# Fitting a nanobody to the helices of a tautomerase

How does a binder hold a surface where small nonpolar side chains lie among polar and charged ones? Our target, a tautomerase from Pseudomonadota, presents such a mixture at a mostly helical site. Covering nonpolar atoms generally pays, while burying a charge without a partner costs energy.

Target: MPLMKIHVLKGRTSAEIEQLLDGIHQAMVTAFKVPERDLYQILNEHEPAHFRALDTGLDIPRTDKFIMVEVVTRPRSQTEKIQFYEGLCQVLHERCDIGSSDVMISMVENTDEDWSFGLGRAQFLLGDLATHRPGK

Starting nanobody: QVQLQESGGGLVQAGGSLRLSCVASGRPVSTLRTVWFRQAPGKERKFVAAISKYSIFYAESVKGRFTISRDNAKNTVHLQMNSLKPEDTAVYYCHSADFLLMGEYWGKGTQVTVSS

Numbering runs sequentially along each chain, without an antibody scheme. All structures and outcomes here are computed, with nothing measured in a laboratory. Each design is made from, and compared with, the template, meaning the best design so far. Mutations are always in the binder.

## M to H at position 102, E to Y at 104

Problem: Do these mutations weaken or strengthen the binder's grip?

Solution: They greatly weaken the predicted grip. In the template's CDR3 loop, M102 rests against target Q26 and V29, and E104 against target K33. The mutant cannot be placed reliably, and either change could be responsible.

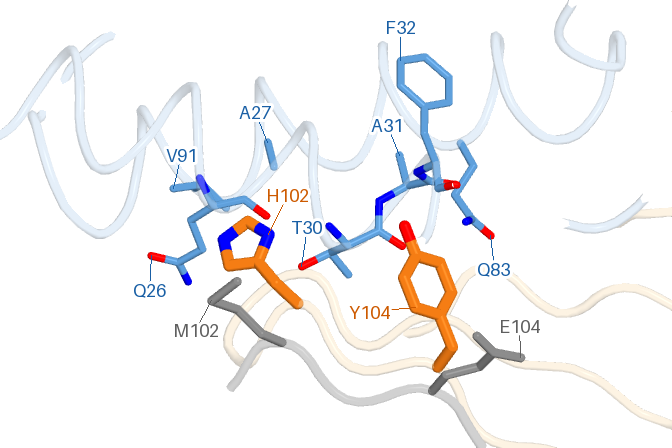
M to H at 102 and E to Y at 104 are overlaid on the template's pose near target Q26 and T30, with old side chains gray, new ones orange and target residues blue. In every panel, a dashed line is a polar contact in that particular model; some don't hold up in repeat predictions, and the text doesn't count them.

## R to Y at position 33, A to G at 97, D to N at 98

Problem: With these mutations, is binding tightened or loosened?

Solution: Much loosened, by the look of the prediction. Binder R33, in CDR1, has a salt bridge to target E86 and a hydrogen bond to T79, and lies against I82 and Q83. Binder A97 and D98 only graze the target. Tyrosine cannot keep the salt bridge, but without a trustworthy pose the cause stays open.

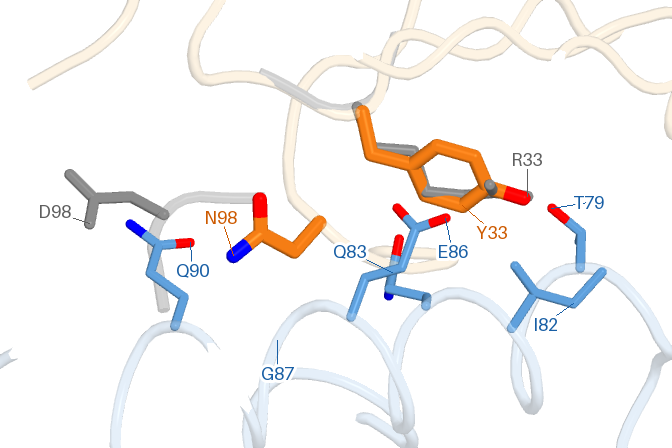
R to Y at 33 and D to N at 98 are overlaid near target T79, Q83 and E86.

## R to H at position 33, G to S at 103

Problem: What verdict would you give this pair?

Solution: Unfavourable; predicted binding falls sharply, with no settled pose. Histidine is shorter than arginine and mostly neutral. Binder G103 makes no lasting contact, though glycine may allow a bend in CDR3 that serine resists.

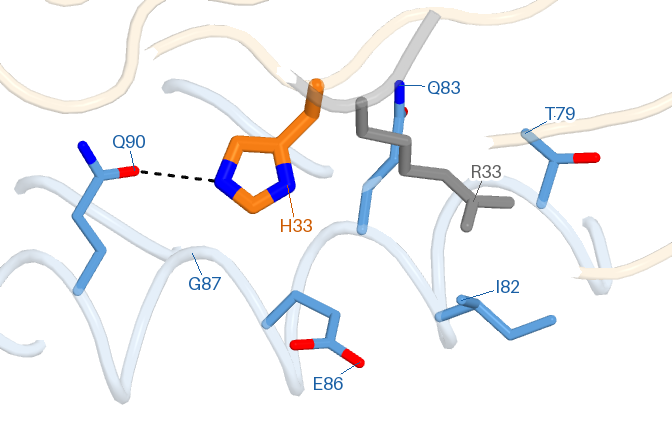
R to H at 33 appears beside target T79, Q83 and E86.

## R to Q at position 27, Y to H at 54, M to Y at 102

Problem: Are these mutations harmful or helpful to the complex?

Solution: Very harmful, the prediction says, leaving no dependable pose. Binder R27 only brushes target Q90, whereas binder Y54, in CDR2, leans on target E86. Shrinking that ring, or replacing the binder's flexible M102 with a rigid ring, plausibly matters more.

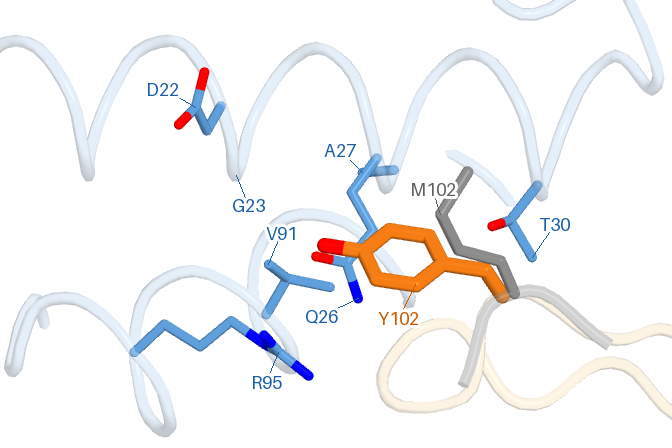
M to Y at 102 is overlaid near target Q26, A27 and T30.

## R to F at position 33, K to H at 53, E to D at 104

Problem: Say what these mutations do to the interaction.

Solution: They tighten the modelled interaction, and this design becomes the template. Binder F33 gives up arginine's salt bridge and hydrogen bond but lies against target I82, Q83 and E86. Binder D104 gains a salt bridge to target K33, and binder H53 brushes target E86, where lysine had no stable contact. Binder V35 replaces F37 against target T79. Arginine is evidently dispensable in this combination, though no single mutation can claim the gain.

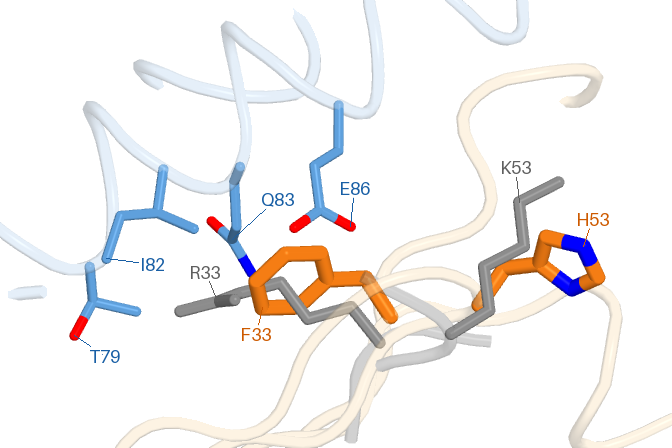
R to F at 33 and K to H at 53 appear beside target I82, Q83 and E86.

## F to L at position 33, S to K at 52

Problem: Does this pair compromise binding relative to the template?

Solution: Yes, predicted binding suffers severely, and no clear pose emerges. Binder S52 hydrogen-bonds to target E86. Lysine offers a complementary charge but may be too long for that space, while leucine removes the flat ring at binder position 33.

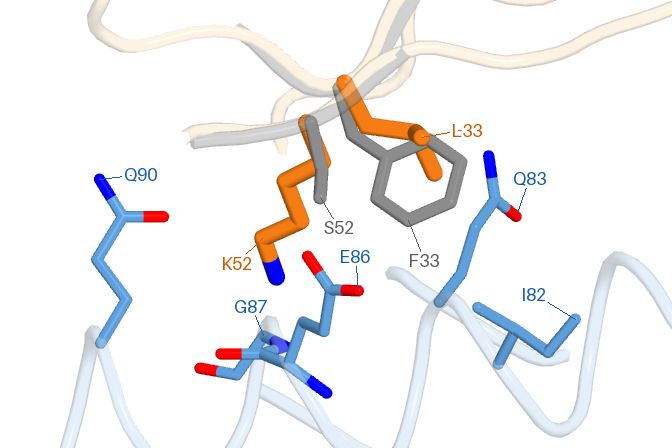
F to L at 33 and S to K at 52 are overlaid near target I82, Q83 and E86.

## F to R at position 99, L to E at 100, D to E at 104

Problem: Can you tell me whether the grip weakens or strengthens?

Solution: It is predicted to weaken drastically, with no reliable placement. Binder F99 nestles among target A27, T30, A31, Q83 and G87, and binder L100 meets target Q90, V91 and E94. Charged replacements are probably costly to bury, and target E94 may repel a glutamate. Lengthening binder D104 could also disturb its salt bridge.

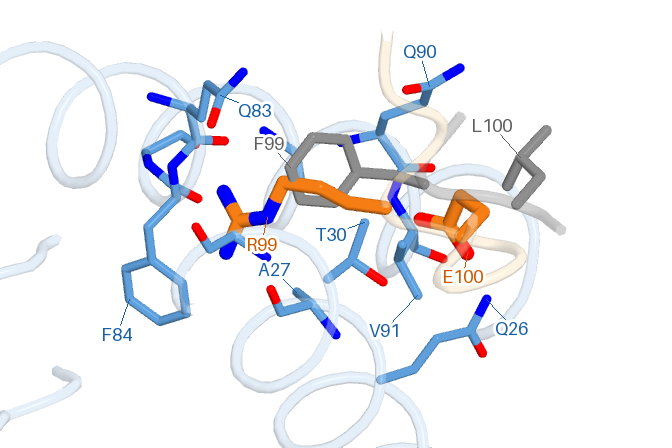
F to R at 99 and L to E at 100 are overlaid near target A27, G87 and V91.

## S to M at position 55, D to E at 98

Problem: Is binding tightened or loosened here?

Solution: Loosened, going by the computation. Binder S55 by now only skims target E86, whereas methionine reaches target I82. Binder E98 grazes target T30, as aspartate does, and also Q90. These contacts do not explain the loss, so an added contact is no guarantee of improvement.

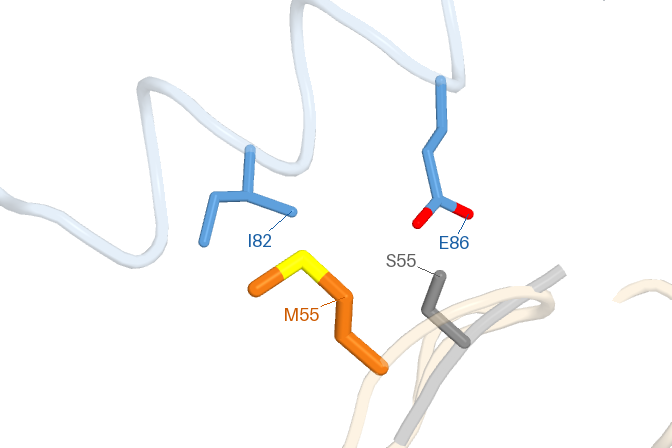
S to M at 55 appears beside target I82 and E86.

## F to V at position 57

Problem: What is your verdict on this mutation?

Solution: Favourable; predicted binding rises greatly, and this design becomes the template. In CDR2, phenylalanine lies against target I82, while valine meets target Q78. Binder A50 now reaches target T79, and binder S55 reaches target I82. Meanwhile binder F33 leaves target I82, binder V35 leaves target T79, and binder L100 loses a backbone hydrogen bond to target R95. The smaller side chain may let CDR2 settle more comfortably against the helix.

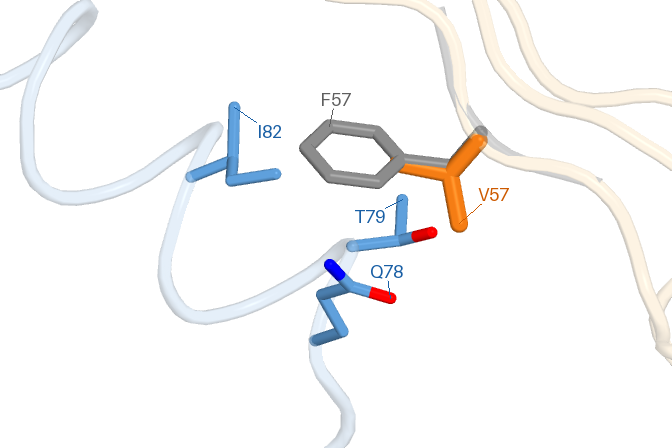
F to V at 57 appears near target Q78, T79 and I82, with the old binder overlaid on the new pose.

## F to S at position 33, L to F at 100

Problem: Is this pair harmful or helpful?

Solution: Very harmful to the modelled complex, whose arrangement becomes uncertain. Binder F33 now spans target Q83, E86, G87 and Q90, more surface than serine can cover. A ring at binder position 100 may also crowd target V91 and its neighbours.

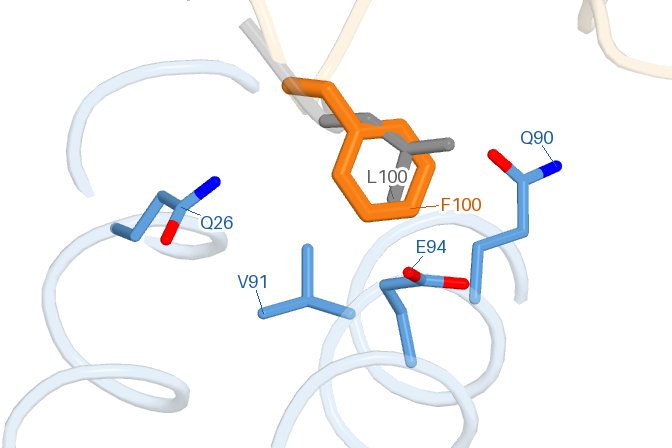
L to F at 100 appears beside target Q26, Q90, V91 and E94.

## F to M at position 99

Problem: Say what this mutation does to the interaction.

Solution: It greatly loosens the predicted interaction, leaving no credible pose. Here the cause is isolated. Methionine is also hydrophobic, so greasiness alone seems insufficient. The patch around the target's small A27, A31 and G87 probably suits a broad, rigid ring.

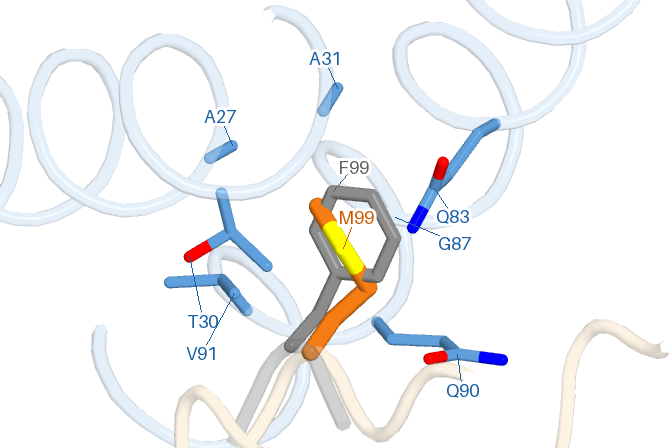
F to M at 99 appears among target A27, T30, A31 and G87.

## V to S at position 57, F to R at 99, M to R at 102

Problem: Do these mutations compromise binding relative to the template?

Solution: Yes, expected binding drops steeply, and the pose is unresolved. Serine replaces the valine against target Q78, and arginines replace two nonpolar CDR3 side chains. Losing the binder's F99 ring may be enough, so we learn little about the others.

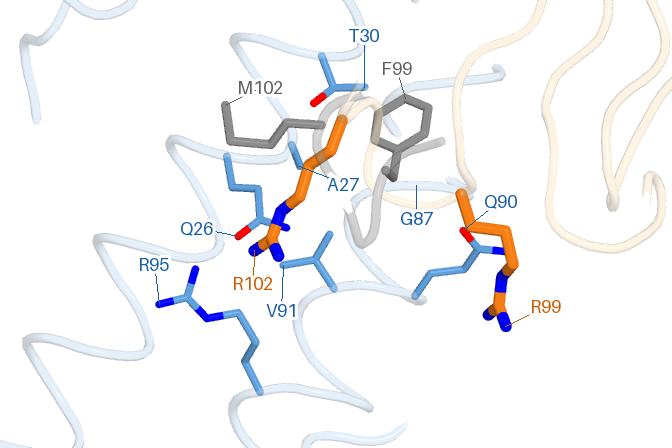
F to R at 99 and M to R at 102 are overlaid near target Q26, T30 and G87.

## S to F at position 55, F to S at 99, M to Q at 102

Problem: Would you say the grip weakens or strengthens?

Solution: The computed grip weakens greatly, with no convincing pose. Serine probably leaves the patch around target A31 unfilled. Phenylalanine may crowd target I82, and glutamine offers target V29 a more polar partner, but these effects cannot be separated.

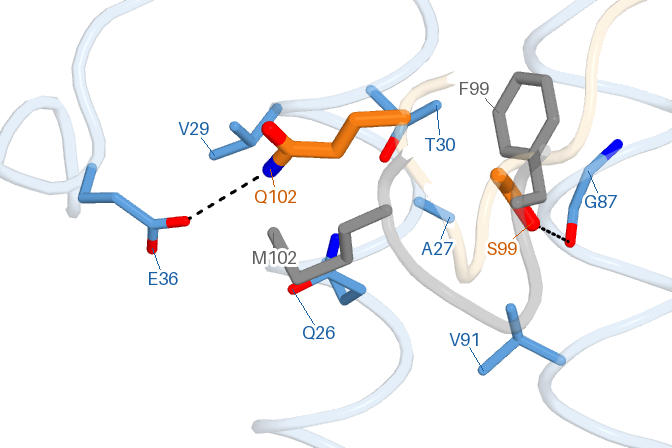
F to S at 99 and M to Q at 102 appear beside target Q26, V29 and T30.

## F to H at position 99, M to S at 102

Problem: With this pair, is binding tightened or loosened?

Solution: Much loosened in the prediction, and the binder's placement is doubtful. Histidine keeps a ring, but a smaller, polar one that may suit the target's alanines poorly. Serine also lacks methionine's reach toward target Q26 and V29.

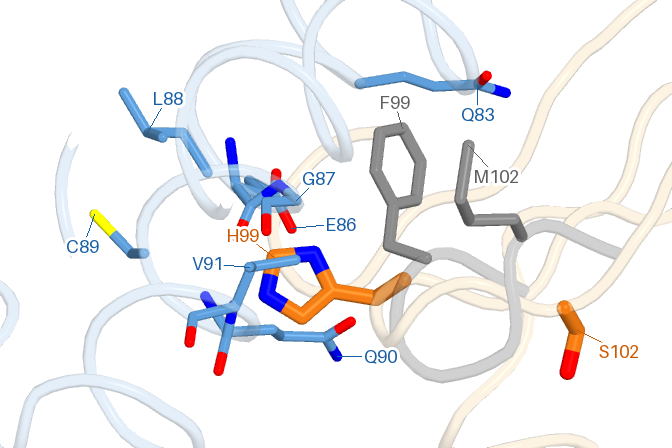
F to H at 99 and M to S at 102 are overlaid near target Q83, G87 and V91.

## T to F at position 31, A to T at 50

Problem: What verdict do these mutations earn?

Solution: Favourable; predicted binding goes up, and both join the template. Binder position 31 still only grazes target Q90, and binder position 50 still meets target T79, while binder F47 loses its contact with that threonine. Binder T50 may fill the space better than alanine, but the contacts do not settle the reason.

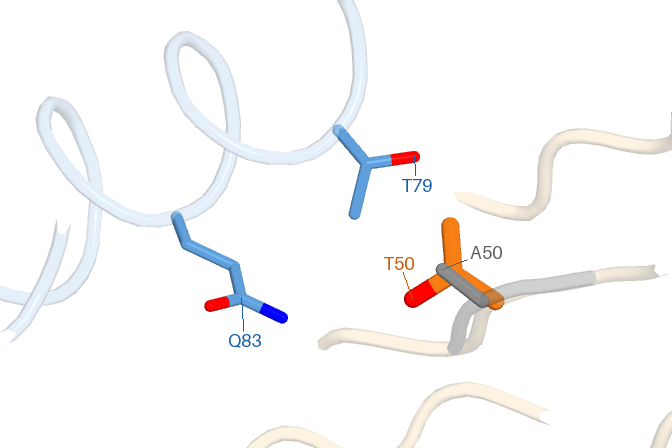
A to T at 50 appears beside target T79 and Q83.

## S to E at position 52, F to Y at 99

Problem: Does this pair compromise binding?

Solution: Yes, heavily, according to the prediction, which finds no firm pose. Glutamate puts a negative charge where serine hydrogen-bonds to target E86, inviting repulsion. Tyrosine adds a hydroxyl that may lack room or a partner. Either could account for the loss.

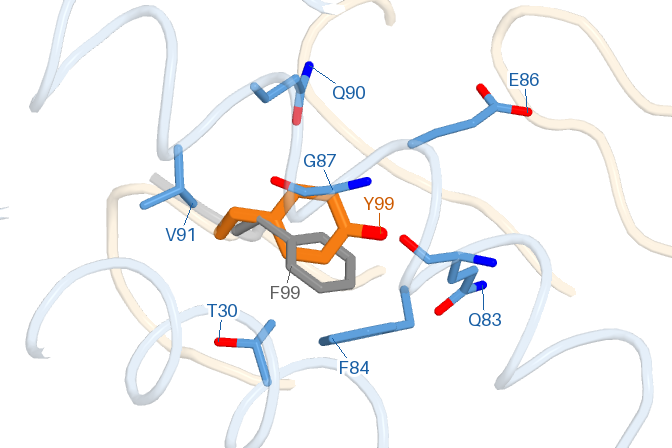
S to E at 52 and F to Y at 99 are overlaid near target T30, E86 and G87.

## What this target wants

The best design combines T to F at position 31, R to F at 33, A to T at 50, K to H at 53, F to V at 57 and E to D at 104. It is predicted to bind far better than the start, with a confidently modelled interface.

Final nanobody: QVQLQESGGGLVQAGGSLRLSCVASGRPVSFLFTVWFRQAPGKERKFVATISHYSIVYAESVKGRFTISRDNAKNTVHLQMNSLKPEDTAVYYCHSADFLLMGDYWGKGTQVTVSS

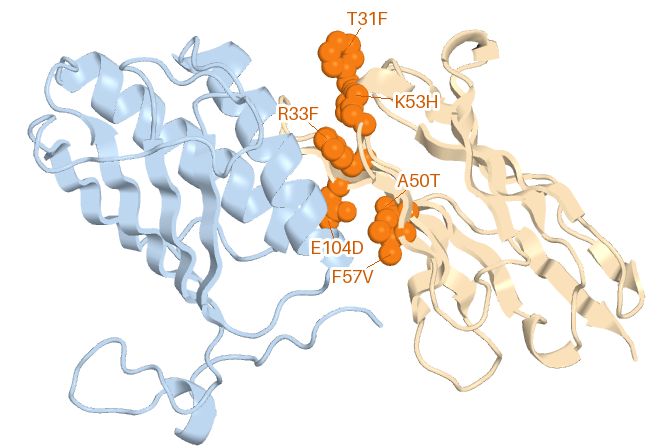
The whole final complex shows the target in pale blue and the binder in pale orange, with changed side chains as orange spheres.

The predictions favor a nonpolar CDR3. Binder F99 covers the patch around target A27, A31 and G87, binder L100 meets target V91, and both make backbone hydrogen bonds to target Q26. Binder M102 lies against target Q26 and V29. Every design replacing any of these three fares far worse, although only F99 is tested alone.

Along the target helix carrying Q78 to E86, the predictions favor compact binder side chains, most clearly V57, alongside T50, S52 and S55. Binder F33 lays a ring across target Q83, E86 and G87. Target E86 appears well served by neutral hydrogen bonds, one from binder S52 and backbone bonds from binder H53 and Y54.

They argue against giving up phenylalanine at binder position 99 or restoring it at 57. More tentatively, since those mutations come in groups, they also discourage charged side chains at binder positions 52, 99, 100 and 102.